# Antibody Fv designs against the molybdopterin synthase sulfur carrier subunit

The target is the molybdopterin synthase sulfur carrier subunit from Alteromonadaceae.

Target sequence: MITVKTFAQVRELSGCGQLQVPFEAGLDVASLILRLQQQSPAWHDALEGTVLCAVNQTLCDSSALLNENDEVAFFPPVTGG

Starting Fv, numbered sequentially along each chain: VH: QVQLQESGPGLVKPSETLSLTCTVSGFSGSDYYDHWVRQAPGKGLEWLGVIDDGGATIYNTPFTSRLTISVDTSKNQFSLKLSSVTAADTAVYYCARQDDYGDIHWGQGTLVTVSS VL: EIVLTQSPDFQSVTPKEKVTITCRASQSVEKALHWYQQKPDQSPKLLIKHADELESGIPSRFSGSGSGTDFTLTINSLEAEDAATYYCQQGYYPLTTFGQGTKLEIK

Here is the predicted structure of the unmutated complex.
């Protein structure tokens, strides 16, 4: 299982702060994003555009491969006002 | 004006749980991150972890087994519990709120001494 | 984890001199690099945000530059009250980290 955590606007738009997603061999962050986006319009909107990700507290790009029990965090970039 | 204030016991015995609360006033924004940071005597700043206003947490790797950060938005408070403390956990503990512009508002810090 | 490495660790400086402190990130943090000043028994004070934006109320002798992995804090004509420890901090994502600090002392 992969633990997905969302922060700030990503949590607000998705309506979900944390969920479990089944792990499968070859799963990467890009595939995880697509799978989440297919769950609802809310998830599609939450992960559209610029969203940062970290795997096990390490910043990554969407090509990062996932392992069983990994934690993936999605959060918006910090903006200046 | 944004103000953060740490509160809690200044002395904790080894093997017990260090518990601190941060109270935030004068903040009117949404979408923020609440941090705990500490500084051991004569050492640099060490980030412990973060919680957002919805309760999502990330802890610095060395602390994942001992650290709990929680939030009570109805009281404008967030809290730190660090279990199984040793003398190495003696430090000034700062709470901080990072706003949606990326700016961090710091508390004044509170010294916690771990001693028998 | 993004490691921030400051240089130098310590510098003894003369008033009116130009002082340069560097911070190198182990991976790009774009412009999300902030500089703090800390005096004994005080909380850190924000000087420069987003690499080069001077915080309101900070003297104009402080400036910052850089993007990506290499950043610089500059004090153009040091004042005696600038003796402090300086930290860089990345705010690129919620897993924030700090540099090890640079202590400036007055000769």
């Amino acid at each position: 299982m992969i633990t997905v955590k969302t922060f700030a606007q990503v949590r607000e738009l998705s309506g979900c702060g944390q969920l479990q997603v089944p792990f499968e061999a070859g799963l990467d962050v890009a595939s995880l994003i697509l799978r989440l986006q297919q769950q609802s319009p809310a998830w599609h909107d939450a992960l559209e555009g610029t969203v940062l990700c970290a795997v096990n507290q390490t910043l990554c790009d969407s090509s990062a491969l996932l392992n069983e029990n990994d934690e993936v965090a999605f959060f918006p970039p910090v903006t200046g006002g | 004006q944004v103000q953060l204030q740490e509160s809690g016991p200044g002395l904790v015995k080894p093997s017990e749980t260090l518990s601190l609360t941060c109270t935030v006033s004068g903040f009117s924004g949404s979408d923020y991150y609440d941090h705990w940071v500490r500084q051991a005597p004569g050492k640099g700043l060490e980030w412990l972890g973060v919680i957002d206003d919805g309760g999502a947490t990330i802890y610095n790797t060395p602390f994942t087994s001992r650290l709990t950060i929680s939030v009570d938005t109805s009281k404008n408070q967030f809290s730190l519990k660090l279990s199984s403390v040793t003398a190495a956990d003696t430090a000034v503990y700062y709470c901080a709120r990072q706003d949606d512009y990326g700016d961090i508002h710091w508390g004044q810090g509170t010294l916690v001494t771990v001693s028998s | 984890e993004i490691v921030l490495t400051q240089s130098p660790d310590f510098q003894s400086v003369t008033p009116k001199e130009k002082v340069t402190i560097t911070c190198r990130a182990s991976q790009s943090v774009e412009k999300a690099l902030h500089w703090y000043q800390q005096k004994p028994d005080q909380s850190p004070k924000l000087l420069i945000k987003h690499a080069d934006e001077l915080e309101s109320g900070i003297p104009s002798r402080f400036s910052g530059s850089g993007s990506g992995t290499d950043f610089t804090l500059t004090i153009n004509s040091l004042e005696a009250e600038d003796a402090a420890t300086y930290y860089c901090q990345q705010g690129y994502y919620p897993l924030t980290t700090f540099g090890q600090g640079t202590k400036l002392e007055i000769k």

All structures and binding effects described here are computed predictions, and experiments could show something different.

## Design 1: valine in place of heavy-chain Ala56

The first edit puts valine in place of heavy-chain Ala56, in CDR-H2. The starting Fv cannot be placed reliably on the target, so the alanine has no contacts to assign.

Valine is predicted to boost binding, and this design becomes the reference. The Fv now takes a defined position, with the valine against target Lys5, Phe7 and Gly17. Its extra methyl groups probably cover nonpolar surface that alanine cannot reach.

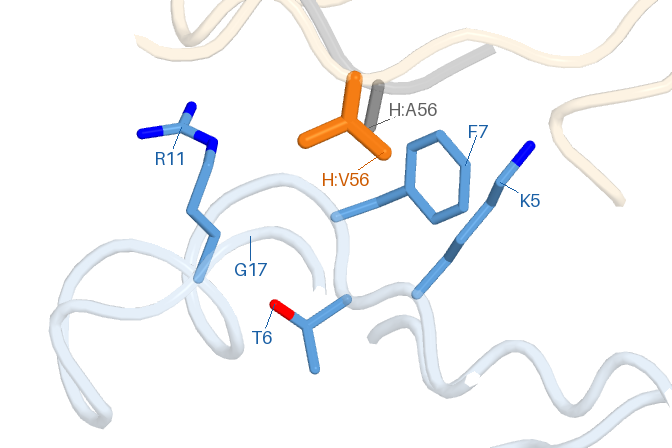
Valine (orange) in place of heavy-chain Ala56 (gray), with target residues including Lys5, Phe7 and Gly17 in blue. Here and below, any dashes link polar atoms that lie close in one sampled model; the text follows the consensus of the predictions, so the two can differ.

## Design 2: alanine in place of heavy-chain Thr57, valine in place of light-chain Pro94

Heavy-chain Thr57 hydrogen-bonds through its backbone to target Lys5, while light-chain Pro94, in CDR-L3, rests against target Phe75.

Together, alanine and valine are predicted to diminish binding. Both interactions survive, so the contacts do not explain the loss. Removing proline could loosen its loop, but neither edit is tested alone.

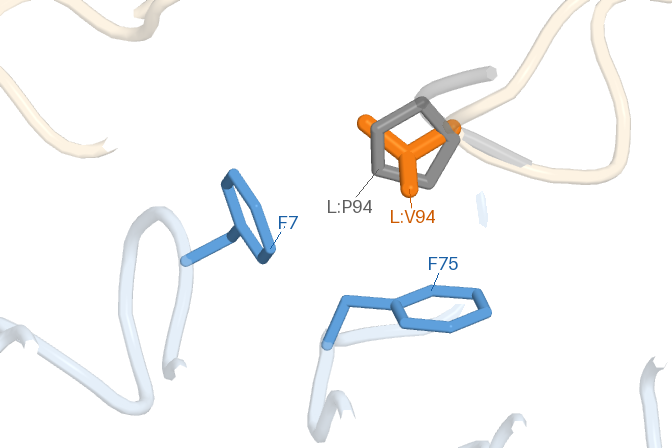
Valine in place of light-chain Pro94, with target Phe7 and Phe75.

## Design 3: glutamate in place of heavy-chain Asp52, phenylalanine in place of heavy-chain Tyr59

Both edits fall in CDR-H2. Asp52 lies against target Phe7, hydrogen-bonds to the backbone of target Ala8 and forms a salt bridge with target Arg11. The Tyr59 backbone bonds to target Gln57.

The pair is predicted to diminish binding sharply, leaving no dependable model of the complex. Glutamate keeps the charge but may carry it too far out, although the lost tyrosine hydroxyl could also matter.

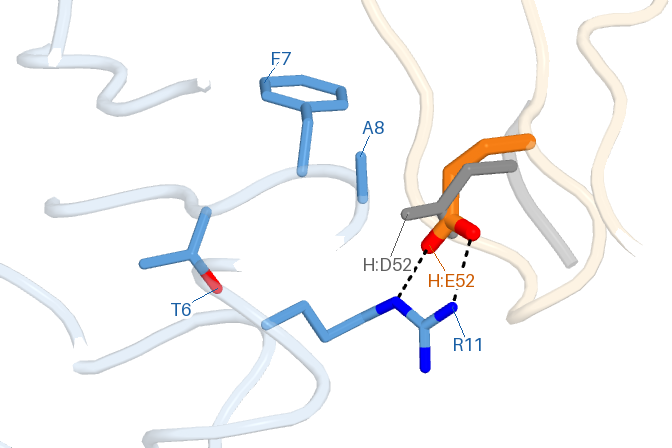
Glutamate in place of heavy-chain Asp52, with target Phe7, Ala8 and Arg11.

## Design 4: aspartate in place of heavy-chain Val56

Aspartate brings a negative charge to the spot where Val56 meets target Lys5, Phe7 and Gly17.

This is predicted to diminish binding greatly, and the Fv loses its defined position. Despite the nearby lysine, the site seems to favor hydrocarbon, perhaps because a carboxylate would have to shed water beside the aromatic ring.

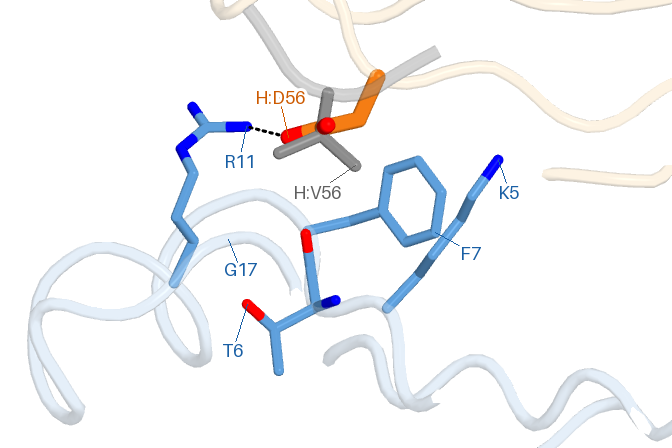
Aspartate in place of heavy-chain Val56, with target Lys5, Phe7 and Gly17.

## Design 5: methionine in place of heavy-chain Tyr33

In CDR-H1, Tyr33 leans against target Phe7. Methionine replaces its ring with a flexible, nonpolar chain.

The edit is predicted to diminish binding severely, and no reliable arrangement emerges. Hydrophobicity alone appears insufficient here: a flat, rigid ring probably fits the target's phenylalanine better.

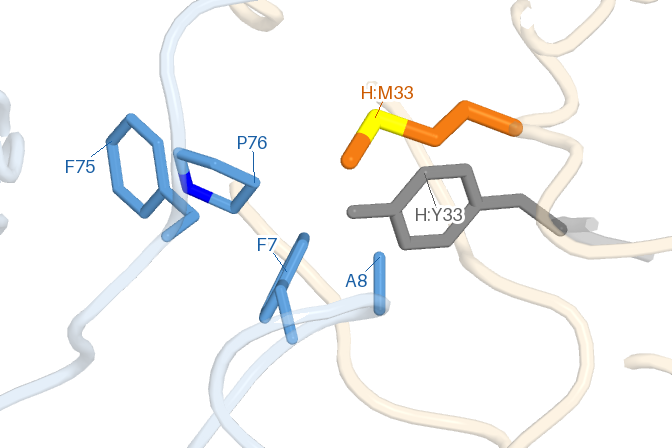
Methionine in place of heavy-chain Tyr33, with target Phe7, Ala8, Phe75 and Pro76.

## Design 6: asparagine in place of heavy-chain Asp53

Asp53, in CDR-H2, forms a salt bridge with target Arg11 but also sits near the like charge of target Glu12. Asparagine is similar in shape and neutral.

Removing the charge is predicted to diminish binding. Asparagine only grazes Arg11, which suggests that the salt bridge is worth more than any relief from repulsion.

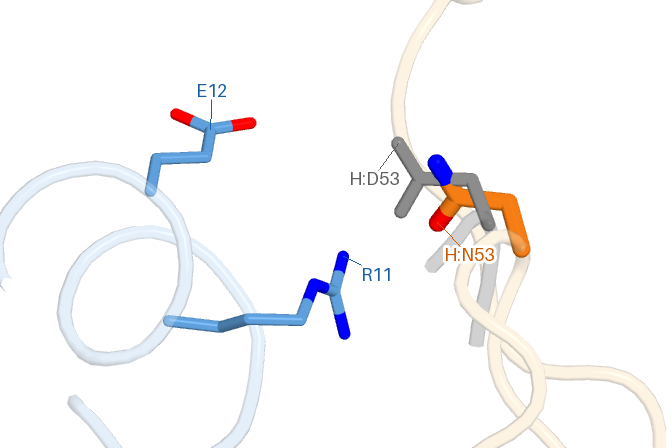
Asparagine in place of heavy-chain Asp53, with target Arg11 and Glu12.

## Design 7: glutamine in place of heavy-chain Thr57

Glutamine offers a longer side chain where Thr57 makes its backbone hydrogen bond to target Lys5.

It is predicted to diminish binding. That bond disappears, leaving faint contact with target Lys5 and Phe7, and heavy-chain Asp52 loses its bond to the target Ala8 backbone. The loop may sit differently in this design, passing the disturbance to an unedited residue.

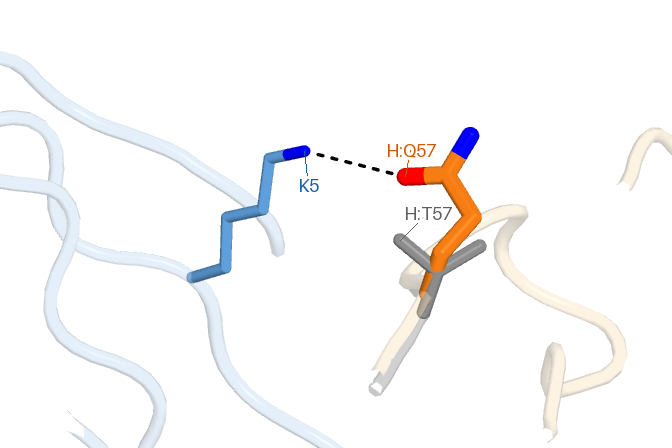
Glutamine in place of heavy-chain Thr57 near target Lys5, with the old binder laid onto the new pose.

## Design 8: phenylalanine in place of heavy-chain Asp52, methionine in place of heavy-chain Ile58

Both original CDR-H2 residues touch target Phe7, and Asp52 also bonds to target Ala8 and Arg11.

These edits are predicted to diminish binding by a wide margin, and the placement of the Fv becomes uncertain. Phenylalanine cannot reproduce the aspartate's polar bonds, a likely cause, though its effect cannot be separated from that of methionine.

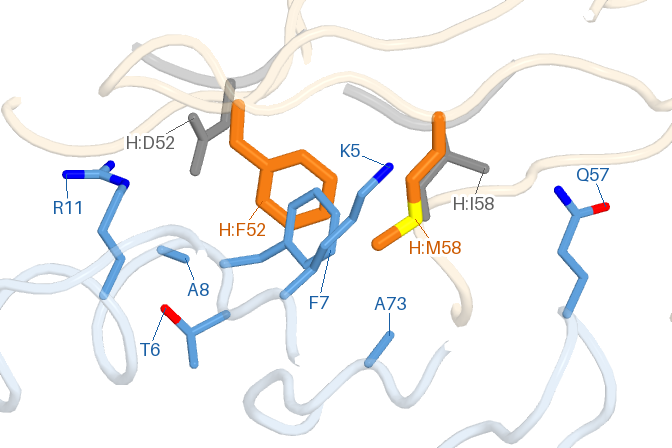
Phenylalanine and methionine in place of heavy-chain Asp52 and Ile58, laid onto the earlier design's pose, with target Phe7, Ala8, Arg11 and Gln57.

## Design 9: asparagine in place of heavy-chain Tyr101

Tyr101, in CDR-H3, lies against Gly81 at the target's C-terminus.

Asparagine here is predicted to diminish binding. It merely brushes target Thr79, Gly80 and Gly81, while light-chain Tyr93 loses its packing against target Ala54 and Gln57. A broad ring plausibly gives the exposed tail backbone more to rest on than a small amide does.

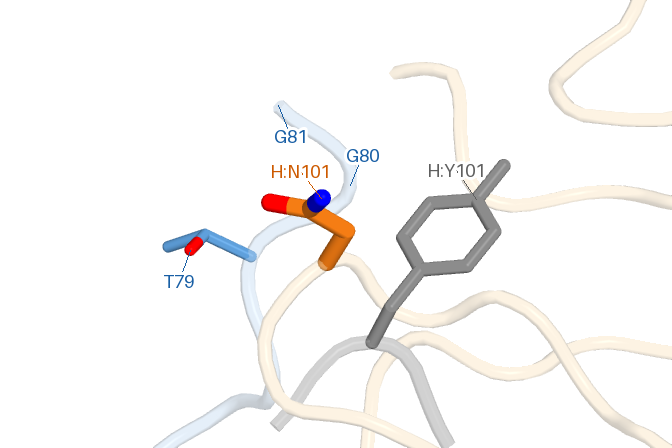
Asparagine in place of heavy-chain Tyr101, with target Thr79, Gly80 and Gly81.

## Design 10: glutamine in place of heavy-chain Gly54

This edit adds a side chain to CDR-H2 at Gly54, which makes only glancing contact with target Arg11.

Glutamine is predicted to diminish binding steeply, with no trustworthy complex to inspect. So light a contact hardly accounts for the result. The loop may need a backbone conformation that favors glycine, or may lack room for glutamine.

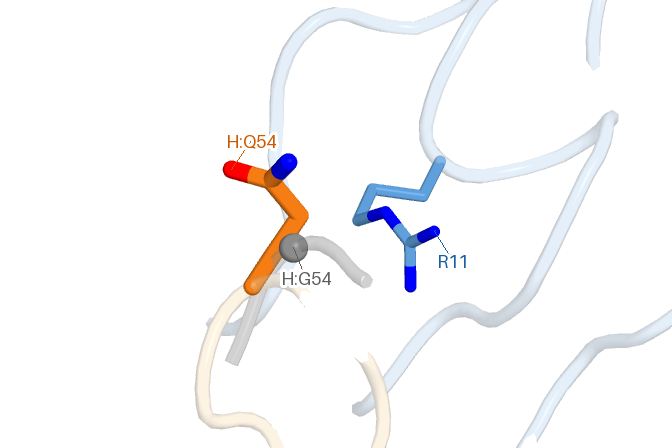
Glutamine in place of heavy-chain Gly54, with target Arg11.

## Design 11: tyrosine in place of heavy-chain Asp52

Here Asp52, the partner of target Phe7, Ala8 and Arg11, is edited on its own.

Tyrosine is predicted to diminish binding drastically, and the Fv finds no settled position. Designs 3 and 8 fare similarly, but this one isolates the site. All are consistent with a need for a short acidic side chain that reaches both the target backbone and the arginine.

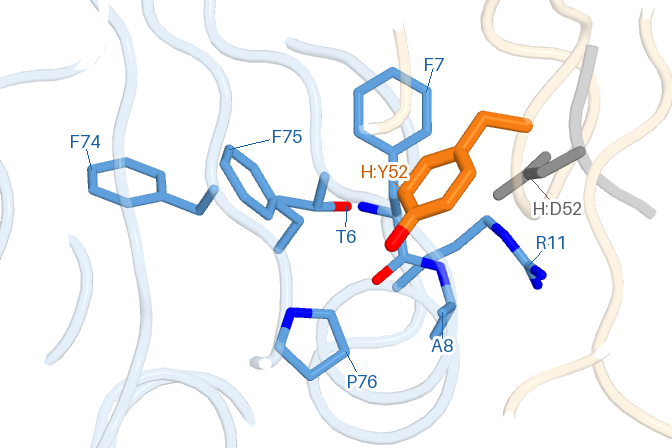
Tyrosine in place of heavy-chain Asp52, laid onto the earlier design's pose, with target Phe7, Ala8, Arg11 and Phe75.

## Design 12: tyrosine in place of heavy-chain Asp31

Asp31, in CDR-H1, holds its negative charge close to that of target Glu12.

Tyrosine is predicted to boost binding, and it joins heavy-chain Val56 in the new reference. The ring settles against target Ala8, Gln9 and Glu12, and light-chain Tyr93 gains a hydrogen bond to the target Gln57 backbone. Reduced repulsion and added packing probably both help. Unlike heavy-chain Asp53, this aspartate has no salt bridge to lose.

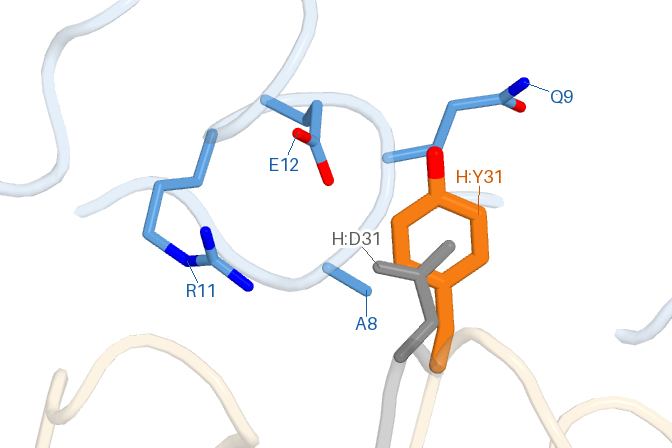
Tyrosine in place of heavy-chain Asp31, with target Ala8, Gln9, Arg11 and Glu12.

## Design 13: glutamate in place of heavy-chain Thr57

Glutamate introduces an acid at Thr57, whose backbone bonds to target Lys5.

Predicted binding is essentially unchanged, and the reference keeps threonine. The backbone bond persists and no salt bridge appears, while light-chain Tyr93 loses its packing against target Gln57. Glutamate is about the size of glutamine, so length alone is unlikely to explain design 7, although the references differ.

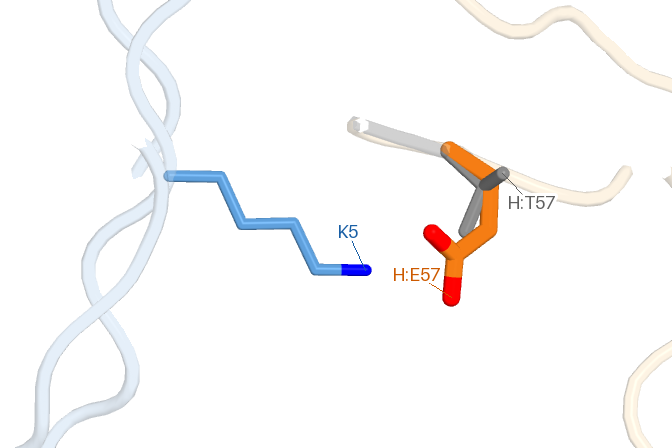
Glutamate in place of heavy-chain Thr57, with target Lys5.

## Design 14: isoleucine in place of heavy-chain Tyr33, leucine in place of light-chain Pro94

In the current reference, heavy-chain Tyr33 touches target Phe7 and Phe75, and light-chain Pro94 also meets Phe75.

The combination is predicted to diminish binding greatly and yields no reliable interface. Losing the aromatic ring could be enough, as design 5 suggests, but leucine may also disturb CDR-L3.

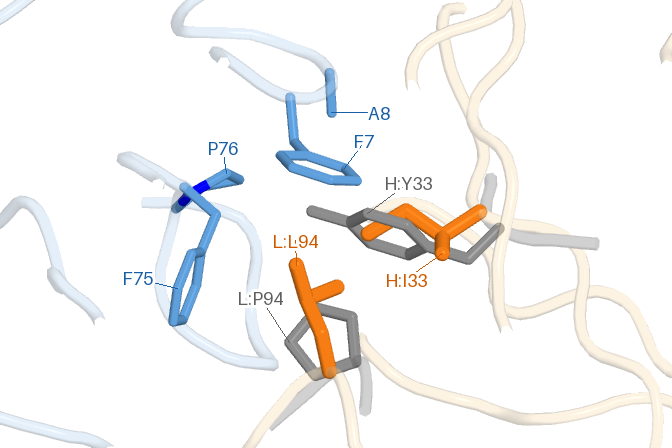
Isoleucine in place of heavy-chain Tyr33 and leucine in place of light-chain Pro94, with target Phe7 and Phe75.

## Design 15: valine in place of heavy-chain Tyr31, tryptophan in place of heavy-chain Tyr101

Tyr31 covers target Ala8, Gln9 and Glu12, while Tyr101 now rests on target Gly80.

Shrinking the first and enlarging the second is predicted to diminish binding sharply. Valine scarcely reaches Ala8 and Glu12, while tryptophan contacts target Gly81 and forms a backbone-to-backbone hydrogen bond with Gly80. Light-chain His50 gains contact with Gly80, and light-chain Tyr93 loses its packing against target Gln57. Lost coverage around Glu12 may outweigh the new tail contacts, though tryptophan could carry its own cost.

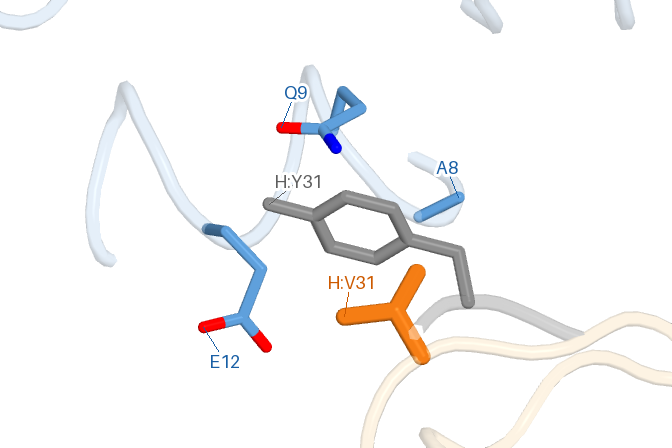
Valine in place of heavy-chain Tyr31, with target Ala8, Gln9 and Glu12.

## Design 16: threonine in place of heavy-chain Asp100

Asp100, in CDR-H3, uses its backbone to hydrogen-bond with target Thr79.

Threonine is predicted to leave binding about level and is not carried forward. The same bonds remain, presumably because either residue can supply the necessary backbone atoms.

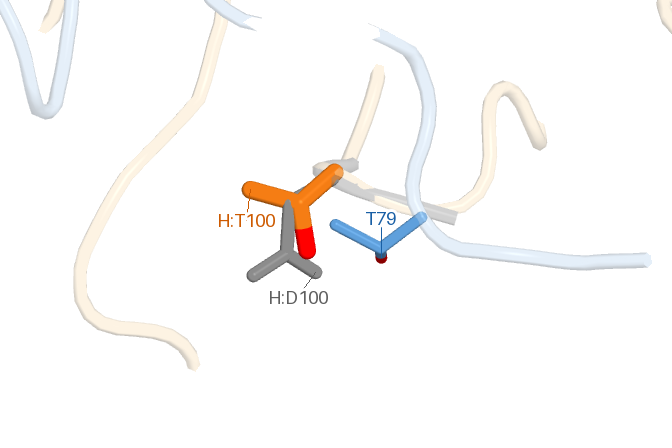
Threonine in place of heavy-chain Asp100, with target Thr79.

## Design 17: lysine in place of heavy-chain Ser30, isoleucine in place of light-chain Tyr93

Heavy-chain Ser30, in CDR-H1, has no consistent partner on the target. Light-chain Tyr93, in CDR-L3, touches target Ala54, Gln57, Leu59 and Phe75 and hydrogen-bonds to the Gln57 backbone.

The pair is predicted to boost binding, and both edits enter the reference. Lysine forms a salt bridge with target Glu12, isoleucine nestles among target Leu52, Leu59 and Phe75, and light-chain Gln27 gains a hydrogen bond to the Leu59 backbone. Charge pairing, a better hydrophobic fit or both could be responsible, since neither edit is isolated.

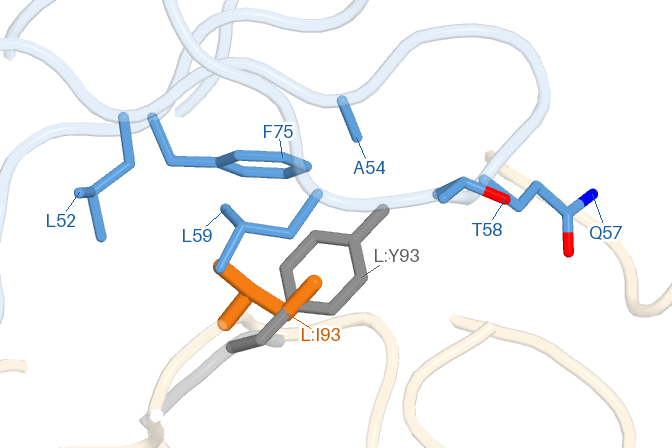
Isoleucine in place of light-chain Tyr93, with target Leu52, Ala54, Gln57, Leu59 and Phe75.

## The final design

Design 17 is the best overall, carrying heavy-chain Lys30, Tyr31 and Val56 and light-chain Ile93. Together these edits are predicted to boost binding greatly over the starting Fv, and the interface is modelled with confidence.

Final sequence: VH: QVQLQESGPGLVKPSETLSLTCTVSGFSGKYYYDHWVRQAPGKGLEWLGVIDDGGVTIYNTPFTSRLTISVDTSKNQFSLKLSSVTAADTAVYYCARQDDYGDIHWGQGTLVTVSS VL: EIVLTQSPDFQSVTPKEKVTITCRASQSVEKALHWYQQKPDQSPKLLIKHADELESGIPSRFSGSGSGTDFTLTINSLEAEDAATYYCQQGYIPLTTFGQGTKLEIK

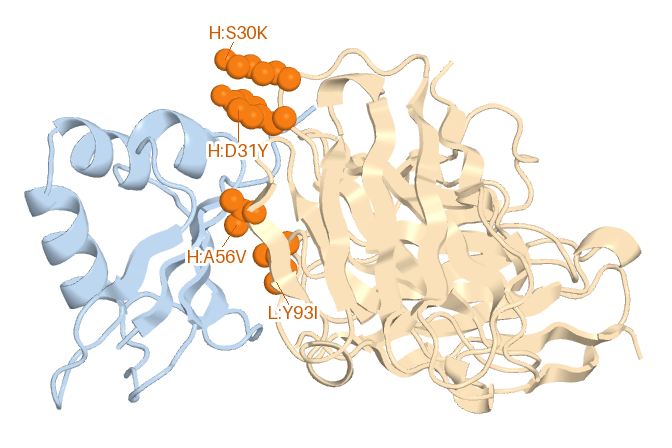
The whole final complex, with the target pale blue, the binder pale orange and the side chains that differ from the start as orange spheres.

## What this target wants from a binder

The predictions favor close, nonpolar coverage of target Phe7, supplied by heavy-chain Tyr33, Val56 and Ile58. An aromatic ring is preferred at position 33 and a compact, branched hydrocarbon at 56. Beside them, the short acids of heavy-chain Asp52 and Asp53 pair with target Arg11. Near target Glu12, the predictions favor tyrosine over aspartate at heavy-chain position 31.

Light-chain Tyr92, Ile93, Pro94 and Leu95 cover the hydrophobic surface of target Leu52, Leu59 and Phe75, though the support for Ile93 is shared with heavy-chain Lys30. At the target's tail, heavy-chain Tyr101 is favored over a small amide. Heavy-chain positions 57 and 100 bond through their backbones and tolerate glutamate and threonine respectively, although glutamine at 57 is disfavored.

On the heavy chain, the predictions argue against enlarging Asp52 or Gly54, neutralizing Asp53, placing an acid at 31 or 56, and trading the Tyr33 ring for a nonaromatic side chain.